# Side-chain replacements in a minibinder against phosphoheptose isomerase

The surface covered by the binder on phosphoheptose isomerase, from a Chloroflexota bacterium, comprised an exposed β-strand, a neighbouring helix and a patch near the C-terminus. The 63-residue minibinder paired its third strand with the target strand and laid its first helix alongside. All structures and binding outcomes described here were computed, and none was measured.

Target sequence: MKRPNIKKLVERHEFPNVIVLNFMYQFPADASVFVDVDGTICSQKGRPNFADVHEDYEGVEPYPERIRKVNEAYDNGTHITYWTARGCHSGIDHTELTRKQLKEWGAKYHDLQVGNKPHFDMYICDKSYNADLWFGDKVKVNDK

Starting binder sequence: PLIHIVVKKDGNTWFINVDIHSDDQAVKDRAPDRVQEIMEKLDDKGLLYGSEINIVFRFSDAQ

Predicted complex (target, then binder):
């Protein structure tokens, strides 16, 4: 999908003192987008750390509005891959659990990659976007 | 300035507020081009995808 042409959108309005344009900026139709799971489209239970690899993946709660936004990208033709570090330290294969949860939550996706993502505290990349900013919610404001 | 632009992101929405202080059609025609340039820079950085865009142009006489 091409960038919108702001000048053409404005030209559709005849002689107004105020012009308001409002639209959603879609991913390109052939875009490939990777979406994290824990802390991104669902809650994160347990503390991820190298000394304690016990995580409560079964007890997480979905974020329905975030899942809906990713589904909108899917419905518009974006290739969606969910990508998670679940099991990267333990070696336990959490693919079946994760697939079942995504299905239960109504998440739409083309691919699921589980455990082949390393754990990191921060990822600096020209193609990354912080989830709280991209989804535009305040999930961490009162996190206690 | 004859064209004053404020860009802010609040939640999932980019707000672009444009105040145009001119009756000159050439100035009025440049305002959308200025917004286009801003959006292209944000787009090149991947900051627009999946966001709501709200652009308001306010035209007033030169004062």
């Amino acid at each position: 999908m091409k960038r919108p042409n702001i000048k053409k959108l404005v030209e559709r309005h005849e002689f107004p003192n105020v012009i308001v344009l409002n639209f959603m900026y879609q991913f390109p139709a052939d875009a490939s987008v990777f979406v994290d799971v824990d802390g991104t489209i669902c809650s994160q239970k347990g503390r991820p750390n190298f000394a304690d690899v016990h995580e409560d993946y079964e007890g997480v709660e979905p974020y329905p509005e975030r899942i809906r936004k990713v589904n909108e990208a899917y419905d518009n033709g974006t290739h969606i891959t969910y990508w998670t570090a679940r099991g990267c330290h333990s070696g336990i294969d959490h693919t079946e659990l994760t697939r079942k949860q995504l299905k239960e939550w109504g998440a739409k996706y083309h691919d699921l990659q589980v455990g082949n993502k390393p754990h990191f505290d921060m990822y600096i990349c020209d193609k990354s976007y912080n989830a709280d900013l991209w989804f535009g919610d305040k999930v961490k404001v009162n996190d206690k | 300035p004859l064209i004053h632009i404020v860009v802010k992101k609040d939640g999932n929405t980019w707000f672009i507020n444009v105040d145009i202080h001119s009756d000159d059609q050439a100035v009025k025609d440049r305002a959308p081009d200025r917004v286009q340039e801003i959006m292209e820079k944000l787009d090149d950085k991947g900051l627009l995808y999946g966001s709501e865009i709200n652009i308001v142009f306010r035209f007033s006489d030169a004062q």

Each candidate carried one replacement in the binder and was compared with the best design so far, from which it was made.

## 1. Asn12 to Asp

The Asn12 to Asp variant was predicted to bind more strongly than the starting design. This loop residue exchanged its hydrogen bond to target Lys69 for a salt bridge, and the added charge attraction probably explained the gain. Asp12 was carried forward.

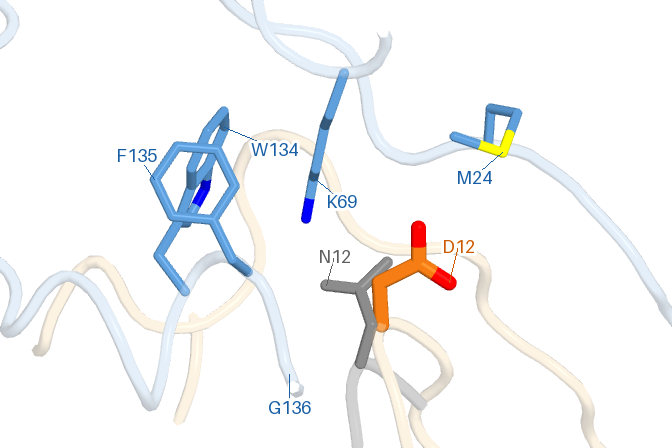
Asn12 to Asp, with the old side chain gray, the new one orange and target residues, including Lys69 and Trp134, blue. Throughout, dashed lines are the polar contacts of just the one model drawn; the text counts only contacts that most of the models share.

## 2. Met39 to Leu

With Met39 changed to Leu, the binder was predicted to engage the target less readily. From the binder helix, methionine had reached target Ile6, Phe23 and Tyr25, whereas leucine touched only Ile6. The shorter, branched side chain apparently could not span this hydrophobic patch, and Met39 was kept.

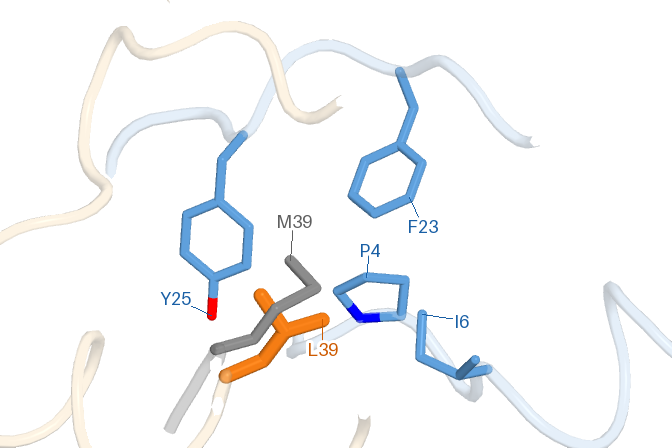
Met39 to Leu, beside target Ile6, Phe23 and Tyr25.

## 3. Leu48 to Pro

Replacing Leu48 with Pro severely impaired predicted binding. Leucine, in the loop before the binder's third strand, had rested against target Tyr25, and the variant could not be placed reliably on the target. Proline may have both lost this contact and distorted the loop. Leu48 was retained.

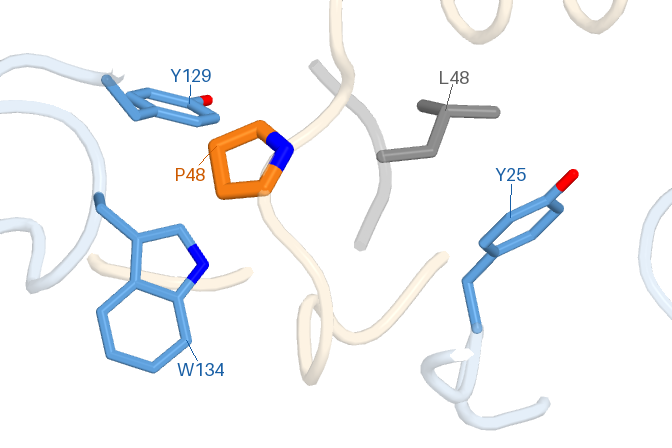
Leu48 to Pro, overlaid on the earlier pose near target Tyr25, Tyr129 and Trp134.

## 4. Leu48 to Asp

Much weaker binding was computed for Leu48 to Asp, and the replacement was discarded. No dependable model of the complex emerged. A short, charged side chain was presumably a poor substitute for leucine against the ring of target Tyr25.

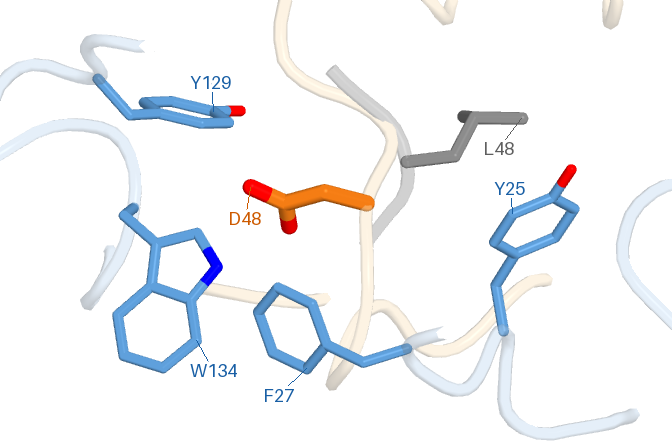
Leu48 to Asp, overlaid on the earlier pose near target Tyr25, Phe27 and Trp134.

## 5. Leu47 to Phe

For Leu47 to Phe, the binding prediction was essentially unchanged. Either residue at this loop position lay against target Tyr129 and hydrogen-bonded to it through the binder backbone. The ring added no new partner, and Leu47 stayed.

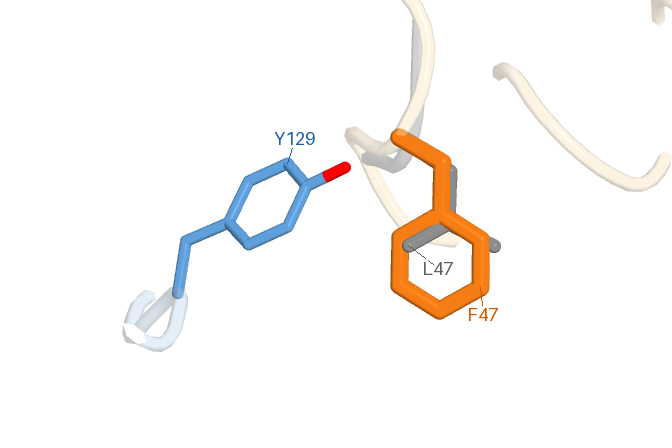
Leu47 to Phe, beside target Tyr129.

## 6. Leu47 to Ile

The Leu47 to Ile variant roughly matched the best design so far in predicted binding and was not adopted. Isoleucine still touched target Tyr129, but the backbone hydrogen bond passed to binder Gly46. Binder Lys9 gained a hydrogen bond to the backbone of target Trp134 while approaching the like charge of target Lys69. Binder Asp44 lost its salt bridge to target Arg3, and binder Gly50 its hydrogen bond to Lys69. These shifts may have offset one another.

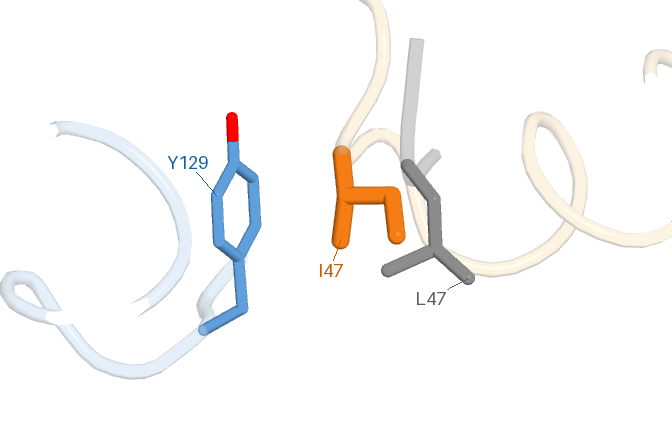
Leu47 to Ile, beside target Tyr129.

## 7. Leu48 to Lys

With Leu48 changed to Lys, the binder was expected to bind far less readily, so leucine remained. The bound arrangement was uncertain. Since proline and both charges had fared badly, the contact with target Tyr25 seemed to call for leucine's nonpolar bulk.

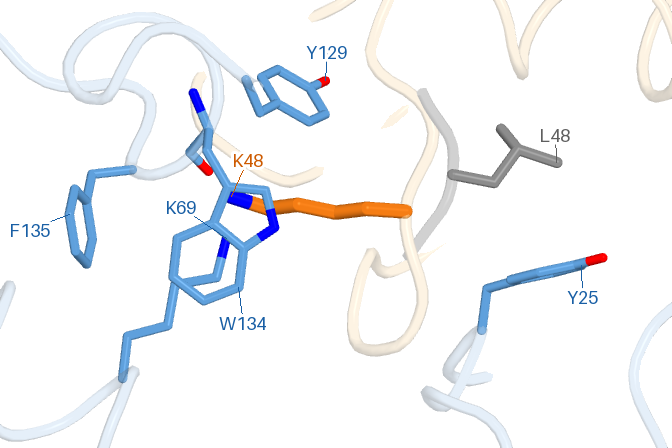
Leu48 to Lys, overlaid on the earlier pose near target Tyr25, Lys69 and Trp134.

## 8. Glu52 to Pro

Replacing Glu52 with Pro improved predicted binding. This third-strand position kept its contact with target Met24 but gave up target Asn22, which hydrogen-bonded to binder Asn54 instead. Proline often disrupts strands because it lacks an amide hydrogen, but here the backbone bonds to the target came from flanking residues. Its ring may therefore have stiffened the strand without disturbing the pairing. Pro52 was carried forward.

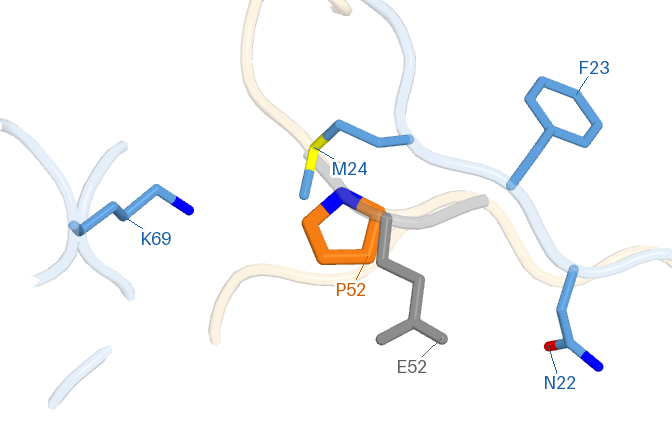
Glu52 to Pro, beside target Asn22, Phe23 and Met24.

## 9. Phe57 to Leu

Little change in binding was computed for Phe57 to Leu. This strand residue kept its backbone pairing and side-chain contact with target Ile19 but no longer reached Ile6 and Val10 on the target helix. The contacts did not explain why that loss was tolerated. Phe57 was retained.

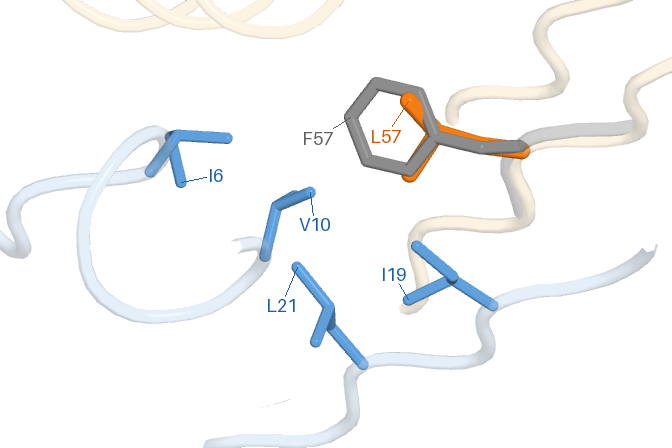
Phe57 to Leu, among target Ile6, Val10, Ile19 and Leu21.

## 10. Met39 to Arg

For Met39 to Arg, predicted binding fell sharply, and methionine was kept. No trustworthy complex was obtained, but arginine would probably have buried a charge among target Ile6, Phe23 and Tyr25. Together with the leucine result, this suggested a need for both reach and nonpolar character.

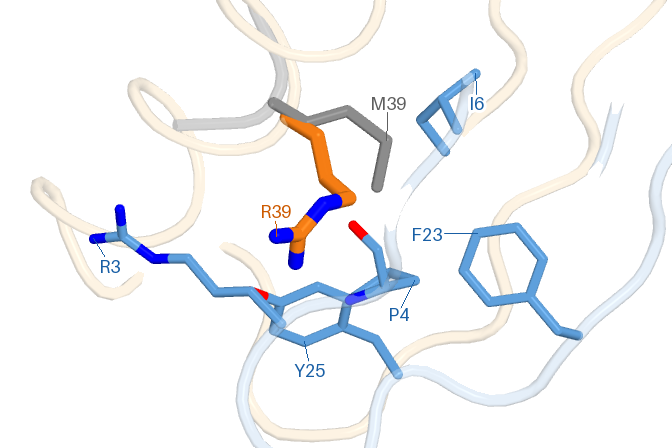
Met39 to Arg, overlaid on the earlier pose near target Ile6, Phe23 and Tyr25.

## 11. Val56 to Phe

The Val56 to Phe variant was predicted to bind about as well as the best design so far. Valine touched Val20 on the target strand, and phenylalanine extended to target Val18 as well. The wider coverage brought no evident benefit, and Val56 stayed.

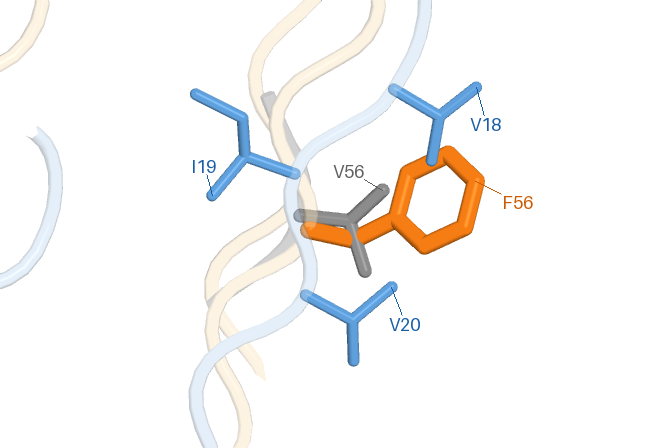
Val56 to Phe, beside target Val18, Ile19 and Val20.

## 12. Pro52 to Phe

With Pro52 changed to Phe, the binder was predicted to bind much less readily. Proline had sat against target Met24, whereas the variant's placement was unresolved. An aromatic ring may have been too bulky for a site that had accommodated flexible glutamate and compact proline. Pro52 was kept.

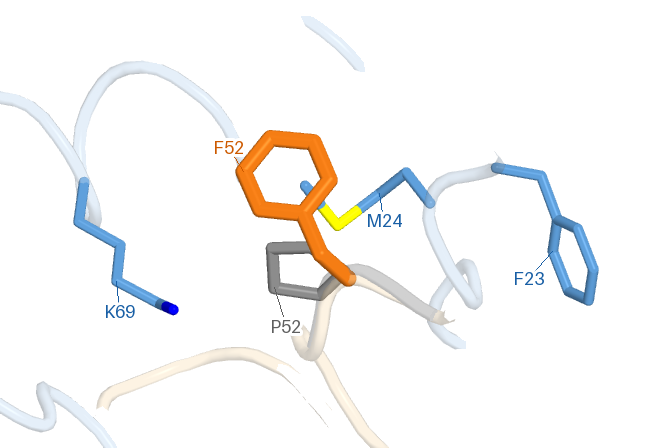
Pro52 to Phe, overlaid on the earlier pose near target Phe23, Met24 and Lys69.

## 13. Pro32 to Leu

Replacing Pro32 with Leu scarcely moved predicted binding, and proline remained. This helix position still met target Lys7 and Val10, but both it and binder Met39 lost target Ile6. In possible compensation, binder Gln36 settled against Ile6 and binder Phe57 against target Leu21.

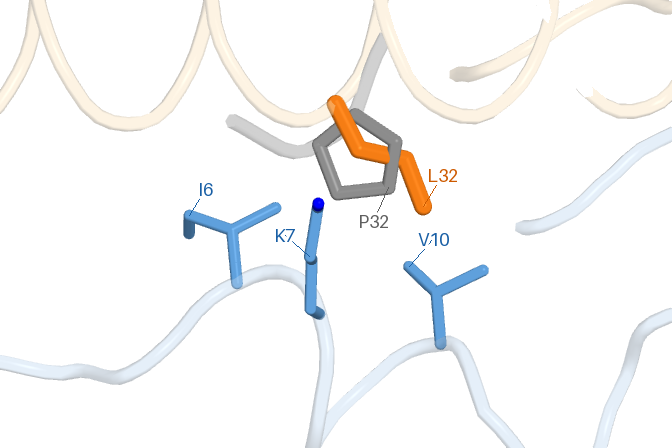
Pro32 to Leu, beside target Ile6, Lys7 and Val10.

## 14. Asp12 to Asn

Far weaker binding was computed for Asp12 to Asn, so Asp12 was retained. The reversion removed the charge that paired with target Lys69 and left no reliable bound model. This supported a role for the salt bridge, although the contacts did not explain so large a drop, given that the starting design had docked with asparagine. The binder may have depended more on Asp12 once Pro52 was present.

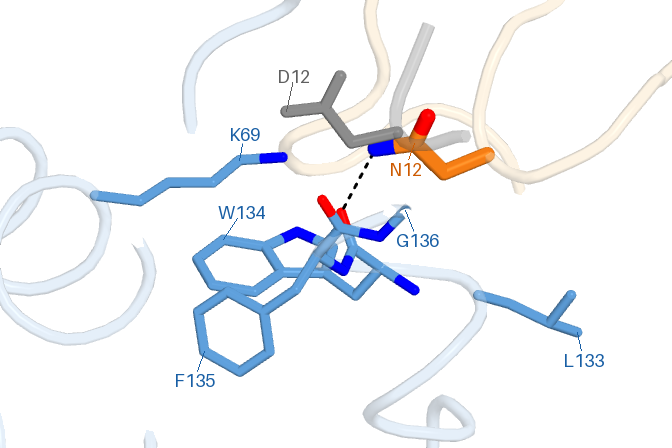
Asp12 to Asn, near target Lys69, Leu133 and Trp134.

## 15. Glu40 to Leu

For Glu40 to Leu, the binding prediction stayed about level. Both side chains leaned from the binder helix onto target Arg3, which binder Asp43 and Asp44 also faced, perhaps making a further acid dispensable. Glu40 was kept.

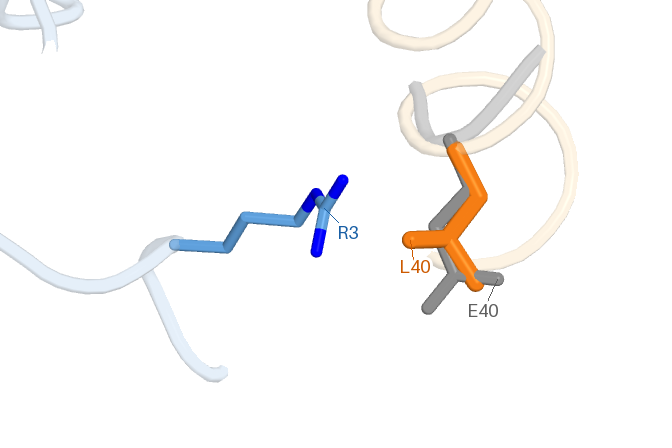
Glu40 to Leu, beside target Arg3.

## 16. Ser51 to Gln

The Ser51 to Gln variant was predicted to be a stronger binder than the best design so far. Its strand backbone still paired with target Tyr25, while the longer side chain lay against target Trp134 and hydrogen-bonded to that residue's backbone and to target Lys69. These additions apparently outweighed the loss of the bond between binder Gly50 and Lys69. Gln51 was carried forward.

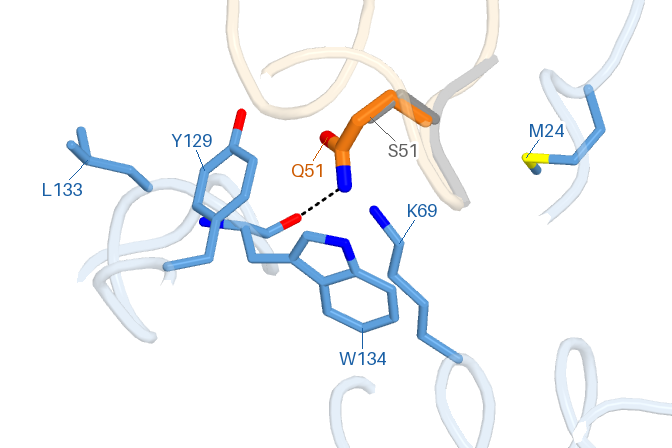
Ser51 to Gln, near target Met24, Lys69 and Trp134.

## 17. Ile53 to Val

With Ile53 changed to Val, the binder was expected to bind much as before. The smaller strand residue lost target Tyr25 but preserved its backbone pairing and side-chain contact with target Phe23, which may have mattered more. Ile53 was retained.

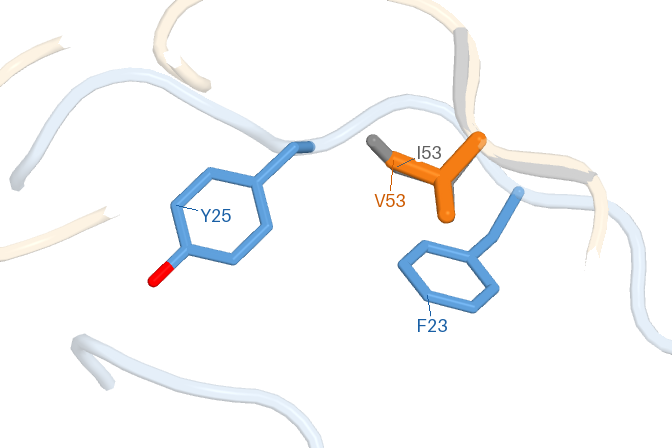
Ile53 to Val, beside target Phe23 and Tyr25.

## The final design and the preferences of the target

The best design overall combined Asn12 to Asp, Glu52 to Pro and Ser51 to Gln. It was predicted to bind far better than the starting design, and its interface was modelled with confidence.

Final binder sequence: PLIHIVVKKDGDTWFINVDIHSDDQAVKDRAPDRVQEIMEKLDDKGLLYGQPINIVFRFSDAQ

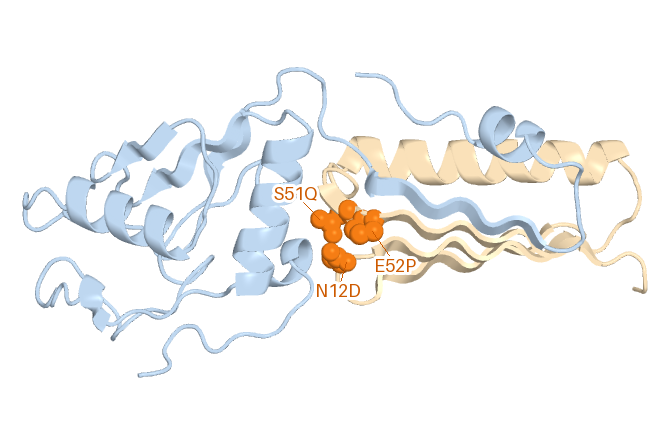
The final complex, with the target pale blue, the binder pale orange and the side chains that differ from the start as orange spheres.

The modelled interface rested on backbone pairing between binder residues 50 to 59 and target residues 17 to 25, with binder Met39, Leu48, Ile53, Ile55 and Phe57 covering the adjoining hydrophobic surface. Acidic residues on the binder helix met target Arg3 and Lys7.

Within this frame, the predictions favored an acid at binder position 12 and a long, neutral hydrogen-bonding side chain at 51, both directed at target Lys69. They also favored compact proline at 52, long and nonpolar methionine at 39, and leucine at 48 against target Tyr25. Binder positions 32, 40, 47, 53, 56 and 57 accepted the nonpolar replacements tried without clear gain. The predictions argued against charge or proline at 48, leucine or arginine at 39, a bulky ring at 52, and removal of the negative charge at 12.